The target is 14 kDa phosphohistidine phosphatase.

Target sequence: MAAAEAEALGRVADVEIDGGGVFKYVLLRVRPRRAGAAGKEVVRGHGWAEYHADIYDKAAAELERQGLDCECLGGGRISHQHEEKKIHVYGYSVGFGRANHSVTTEKLKAKYPDYEITWADEGY

Starting nanobody, numbered sequentially along the chain: QWQLVESGGGLVQAGGSLRLSCTASGFTFSENNFGWYRQTAGNEREWVAFITKGGYTIYADSVKGRFTISRDNAKNTVYLQMNSLKPEDTAVYYCATLISRYGNEYAYWGQGTPVTVSS

Folding the sequences together gives this model.
Amino acid sequence: MAAAEAEALGRVADVEIDGGGVFKYVLLRVRPRRAGAAGKEVVRGHGWAEYHADIYDKAAAELERQGLDCECLGGGRISHQHEEKKIHVYGYSVGFGRANHSVTTEKLKAKYPDYEITWADEGY
Amino acid sequence: QWQLVESGGGLVQAGGSLRLSCTASGFTFSENNFGWYRQTAGNEREWVAFITKGGYTIYADSVKGRFTISRDNAKNTVYLQMNSLKPEDTAVYYCATLISRYGNEYAYWGQGTPVTVSS
């Protein structure tokens, strides 16, 4: 049902990243499977991932069970310095390309309003 | 010891179809992610399609709806089904797998298979 998928999309967190460290991240667009409606971008980043694709696979599987599709819009890395309240978004994914880090940063600012959050296209 | 061998390239008329194969050996196929890339003379390799070890796929905008990447873990083979081919699809097509060294990802390349699409 379109209403159930819209409710599922609303429950998907905009940002899920590790609480600290330097780790890979991907920017995803999540959409209802059957609707022509616009979806939303979400940020996923984890130090357990050996590849950007590992993060994508986990997210895609979880979202599929909720009737949601996702597309990878690229990746990079996040440096999360929790103690200093600083986040830096940079780099790219060899497999998926560079995410639009300005979009990622806007999502992060919403979750971490007291942080200094910066981005660069350079780095890896 | 690692090998990626592409096959299935050739000459085809615009609007036609080709199926490329990439057979892997020397490593555990089911634990690897694979991509197809293409290159014209004097240009950088262009990403075409990618398939994860979990079976999820993503495509470059220029090929969405026309190309399909798939994998057969039992045959250690990745496929690229190319439909509705256009002259701009003419290139050498490369299969690649990703390897990880010290937290960094690198592409390991096959030798390539040439595809020519005539008008």

All structures and outcomes here are computed predictions, not measurements, and real binding may differ.

## G54→L + L98→V

The binder's G54, in CDR2, hydrogen-bonds through its backbone to target D57, while its L98, in CDR3, rests against target Y51. What does G54→L + L98→V do?

The modelled interface improves, and this variant becomes the incumbent, the design that later mutations build on. L54 lies against target D57, and V98 touches target Y51 and V94. Binder Y37 and E105 also gain hydrogen bonds to the target backbone. Closer packing may explain the gain, but this variant cannot separate the two mutations.

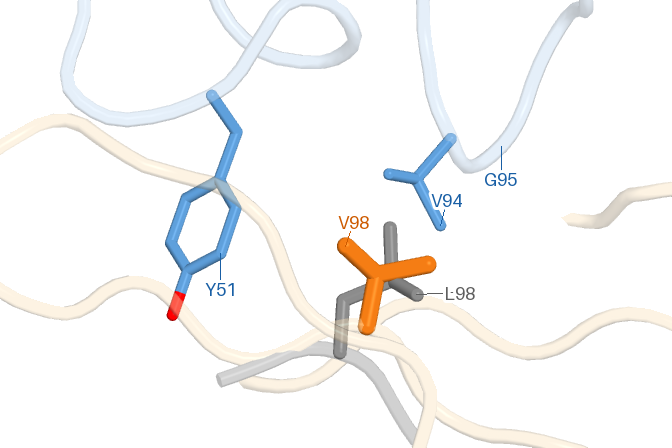
L98→V beside target Y51, V94 and G95, with the old side chain gray, the new one orange and the target's residues blue. In every panel, a dashed line is a polar contact in that particular model; the text follows the consensus of the predictions, so the two can differ.

## N104→V

In CDR3, N104 hydrogen-bonds to target R77 and leans on target Y124. How does N104→V fare?

The predicted effect is neutral, so the incumbent stays. Valine keeps the Y124 contact and loses the bond to R77, which suggests that this bond contributes little.

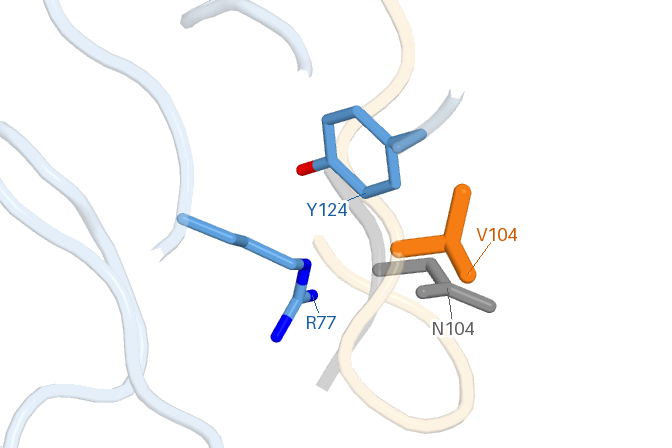
N104→V with target R77 and Y124.

## N104→L + Y106→I

What about N104→L + Y106→I, which replaces the same asparagine along with a CDR3 tyrosine that only grazes target V94?

The modelled interface deteriorates, and neither mutation is kept. L104 touches target Y124 without bonding to R77, and binder E105 trades its packing against target Y51 for Y124. Since valine lost the R77 bond harmlessly, the disturbance of E105 is a likelier cause, though either mutation could be responsible.

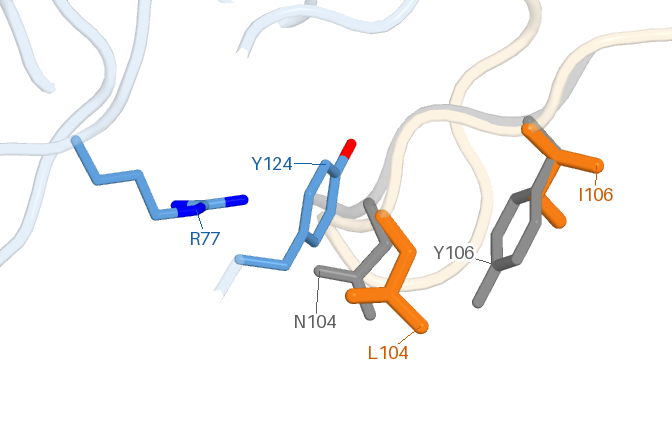
N104→L + Y106→I with target R77 and Y124.

## T52→N

T52 in CDR2 sits against Y56 and D57 of a target helix and hydrogen-bonds to D57. What follows from T52→N?

The predicted effect is strongly negative, and T52 stays. The nanobody can no longer be placed reliably on the target. Asparagine can also donate a hydrogen bond, so the site probably depends on threonine's particular shape and reach.

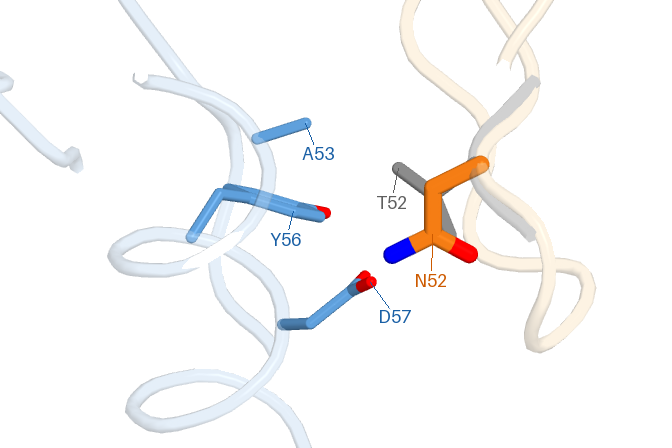
T52→N laid onto the incumbent's pose, with target A53, Y56 and D57.

## Y106→F

Binder Y106 makes only glancing contact with target V94. What happens when Y106→F removes its hydroxyl?

The modelled interface is essentially unchanged, and the incumbent stands. Phenylalanine brushes V94 just as lightly, so the hydroxyl appears dispensable.

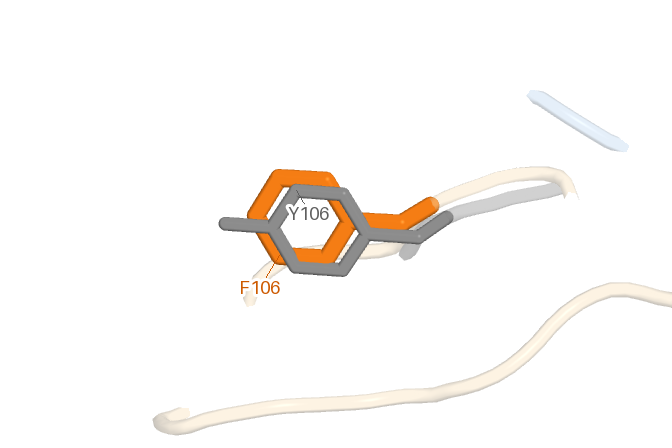
Y106→F, with no target residue near enough to draw.

## L54→V

The binder's L54 rests on target D57. Does shortening it with L54→V matter?

The predicted effect is negligible, and leucine is retained. Valine still meets D57, so a smaller nonpolar side chain seems to serve equally well. Nearby, binder Y56 gains a hydrogen bond to the backbone of target A61, while binder T52 loses touch with target Y56.

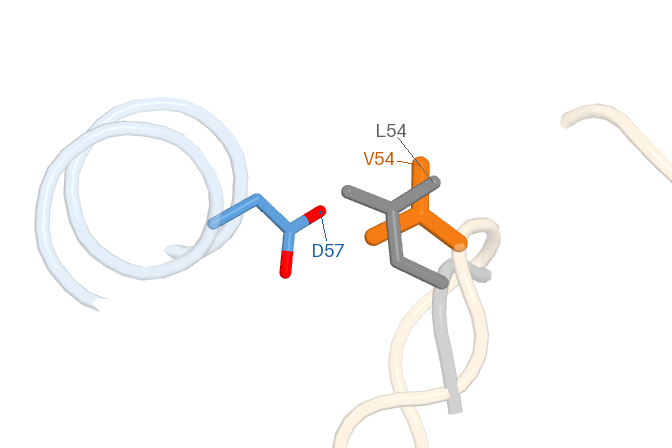
L54→V with target D57.

## Y102→G

Y102 in CDR3 has no lasting contact with the target. What comes of Y102→G?

The predicted effect is positive, making this the new incumbent. Glycine has no steady contact either. Elsewhere, binder D61 no longer sits near the like-charged target E71, and binder Y37 loses its bond to the backbone of target G95. The contacts offer no clear explanation, though glycine may let the loop bend more comfortably.

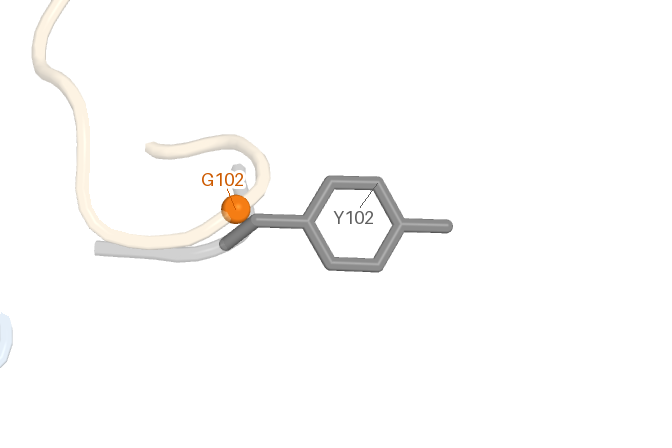
Y102→G, with no target residue within drawing range.

## Y56→R

The binder's Y56, in CDR2, lies against the target's own Y56 and A60 and hydrogen-bonds to target E64. How does Y56→R compare?

It leaves the modelled interface about level and is not adopted. Arginine stretches along target Y56, D57, A60 and A61, forming salt bridges with D57 and E64. The cost of stripping water from these charges may offset the gain, as may the return of binder D61 toward target E71.

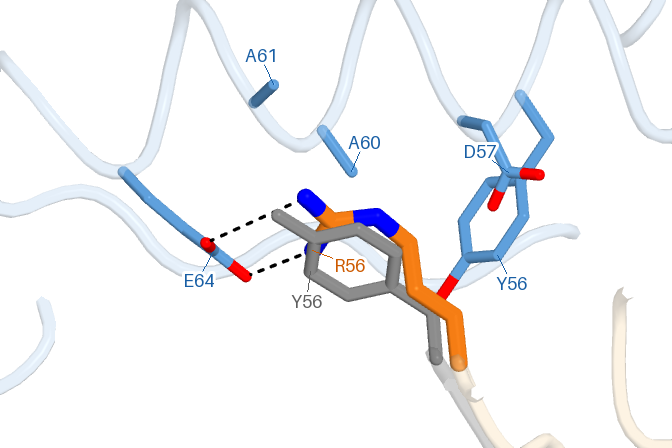
Binder Y56→R with target Y56, D57, A60, A61 and E64.

## T52→V

Binder T52 now touches target A53, Y56 and D57 and still hydrogen-bonds to D57. What if T52→V swaps its hydroxyl for a methyl group?

The modelled interface deteriorates sharply, so the mutation is dropped. No dependable binding pose emerges. Valine has threonine's shape without its polarity, and asparagine offered polarity without the shape, which implies that this position needs both.

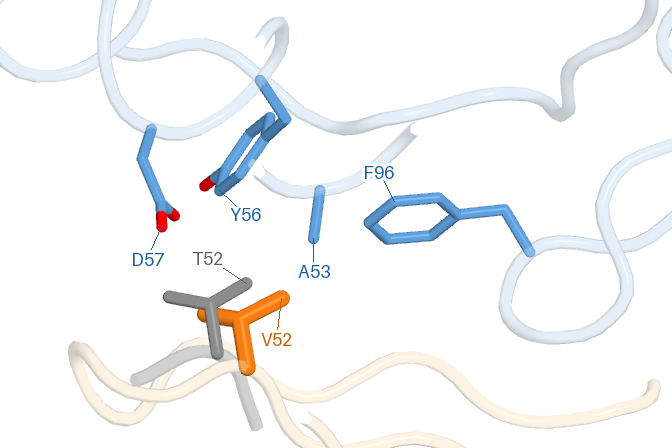
T52→V with target A53, Y56, D57 and F96.

## I99→L

I99 in CDR3 just brushes target Y51. Does I99→L make a difference?

No appreciable effect is predicted, and the incumbent remains. Leucine is equally marginal against Y51, so the branching of this side chain probably matters little.

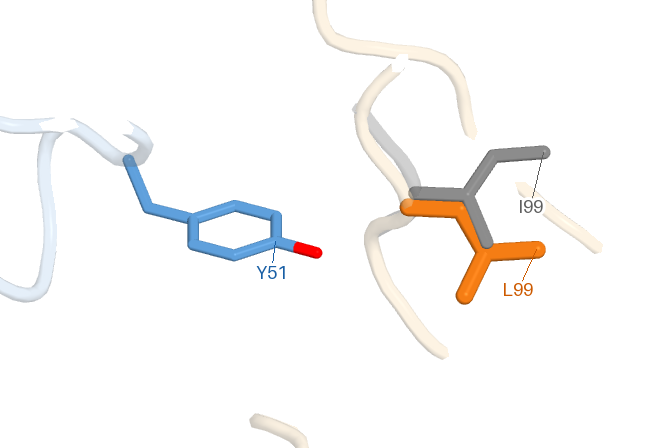
I99→L with target Y51.

## I58→R

In CDR2, I58 nestles against the aromatic target residues Y56 and F96. What is the result of I58→R?

The predicted effect is negative, and arginine is not kept. It touches target C72 and F96 and hydrogen-bonds to the C72 backbone, but loses target Y56. A long, charged side chain probably fits poorly in this largely nonpolar spot.

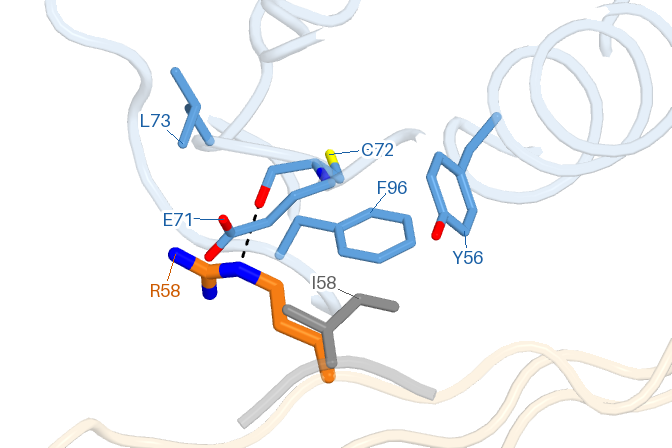
I58→R with target Y56, E71, C72, L73 and F96.

## L54→G

Binder L54 leans on target D57. What happens when L54→G restores the starting residue?

The modelled interface deteriorates, so leucine stays. Glycine recovers its backbone hydrogen bond to D57 but gives up the packing. With position 54 changed alone, the result suggests that a side chain against D57, whether leucine or valine, is worth more than that bond.

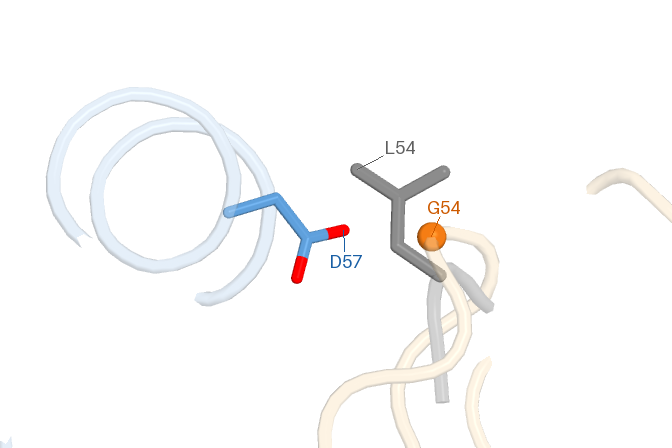
L54→G with target D57.

## E105→M

E105 in CDR3 is surrounded by target K24, Y51, H52 and V94. It hydrogen-bonds to the H52 side chain, to the backbones of H52 and V94 and, through its own backbone, to target Y124. How does E105→M turn out?

A large negative effect is predicted, and glutamate is retained. The variant has no trustworthy placement on the target. Methionine offers similar length but no carboxylate, so the likely cause is the loss of the side chain's hydrogen bonds.

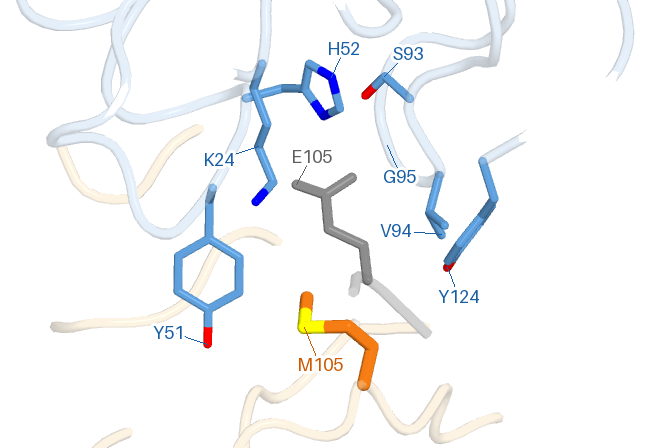
E105→M laid onto the incumbent's pose, with target K24, Y51, H52, V94 and Y124 among the residues drawn.

## I58→A

Binder I58 contacts target Y56 and F96. What does trimming it with I58→A do?

The modelled interface improves greatly, and the variant takes over as incumbent. Alanine still touches F96, and its neighbours gain backbone hydrogen bonds: binder T57 to target Y56, and binder Y59 to target E71. Less bulk apparently lets this strand settle closer to the target, which also fits the setback with arginine.

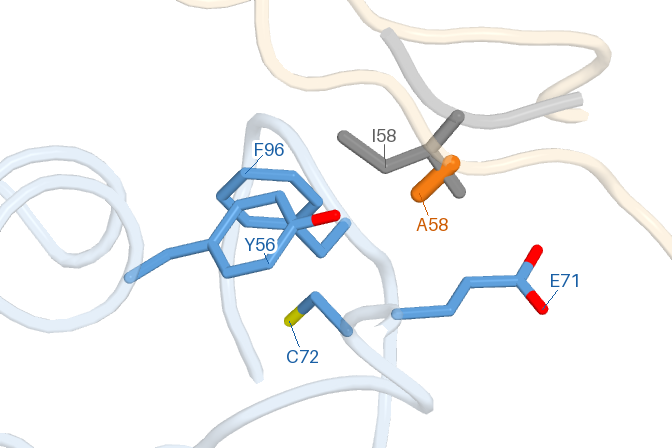
I58→A with target Y56, E71, C72 and F96.

## V98→L + E105→G

Binder V98 rests on target Y51 and V94, while binder E105 holds its hydrogen bonds around target H52. What is the effect of V98→L + E105→G?

The predicted effect is heavily negative, and both mutations are discarded. No reliable pose is found. Losing the glutamate is the likelier cause, given E105→M and the starting design's accommodation of L98, but the two contributions are not separated here.

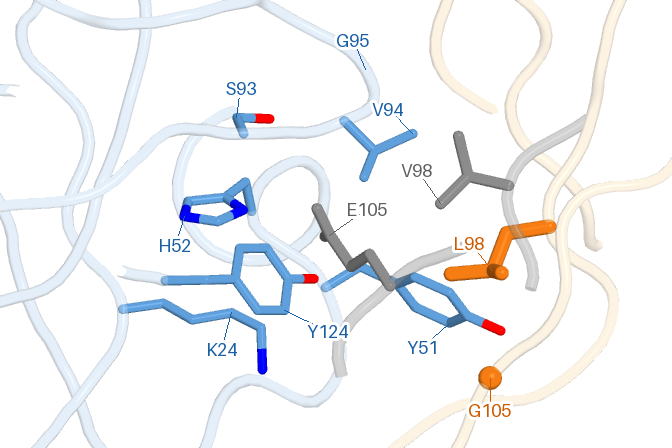
V98→L + E105→G laid onto the incumbent's pose, near target residues including K24, Y51, H52, V94 and Y124.

## V98→H

How does the binder respond when V98→H replaces the valine lying against target Y51 and V94?

Its modelled interface deteriorates markedly, and valine stays. Histidine keeps V94 but loses Y51. Binder E105 gains a salt bridge with target K24 yet no longer packs against K24 or H52, and binder Y59 loses its bond to target E71. The larger, polar ring seems to unsettle the fit well beyond its own position.

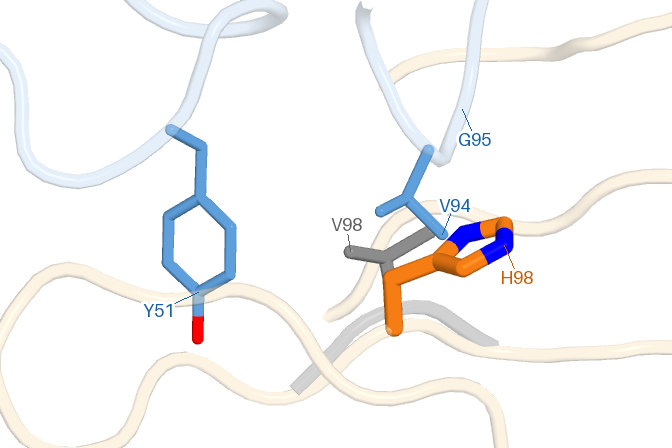
V98→H with target Y51, V94 and G95.

## Y56→H

Binder Y56 now covers target Y56, D57, A60 and A61 and hydrogen-bonds to target E64. Where does Y56→H lead?

The modelled interface holds roughly steady, and the incumbent is kept. Histidine touches target Y56, D57 and A60 and hydrogen-bonds to D57 and E64, while binder Y59 loses its bond to target E71. As with arginine, a side chain that both lies along the helix and bonds to its acids appears sufficient.

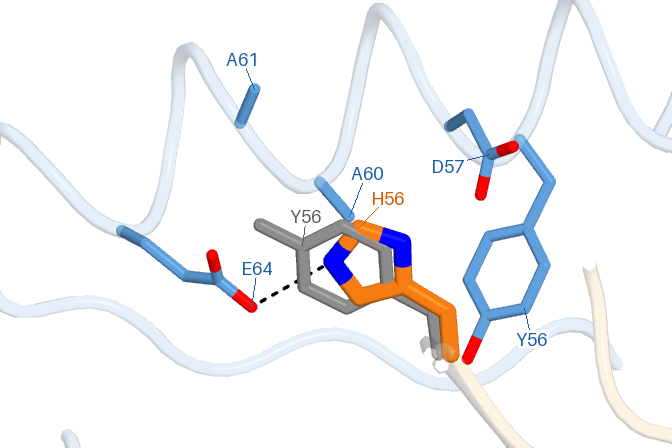
Binder Y56→H with target Y56, D57, A60, A61 and E64.

## The best design

Which variant ranks highest overall?

It is the one carrying G54→L + I58→A + L98→V + Y102→G, whose modelled interface is confidently predicted and greatly improved over the start.

Its sequence: QWQLVESGGGLVQAGGSLRLSCTASGFTFSENNFGWYRQTAGNEREWVAFITKLGYTAYADSVKGRFTISRDNAKNTVYLQMNSLKPEDTAVYYCATVISRGGNEYAYWGQGTPVTVSS

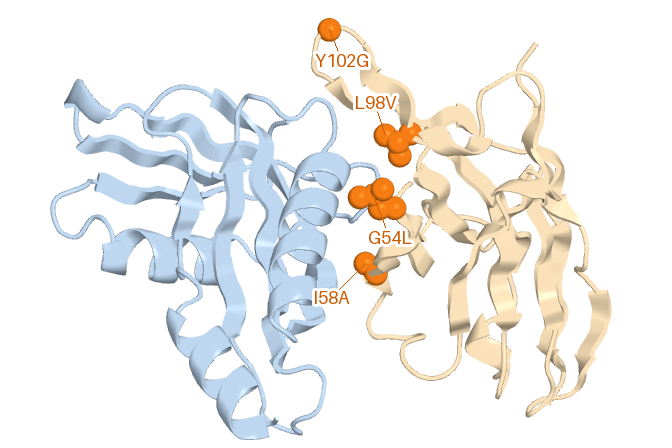
The whole final complex, with the target pale blue, the binder pale orange and the side chains that differ from the start as orange spheres.

What does this target want from a binder?

The predictions favor two polar anchors: threonine at binder position 52, bonded to target D57, and glutamate at 105, bonded to target H52 and the V94 backbone. Around them, they favor nonpolar side chains of the proper size: alanine at 58 against target F96, valine at 98 against target Y51 and V94, and leucine or valine at 54. Glycine is preferred to tyrosine at 102, for reasons the contacts leave unclear.

Binder position 56 accepts tyrosine, arginine or histidine, all of which reach target E64. Positions 99, 104 and 106 tolerate the single mutations tried, although N104→L + Y106→I is unfavorable. The predictions argue against replacing either anchor, placing arginine at 58 or histidine at 98, and leaving 54 without a side chain.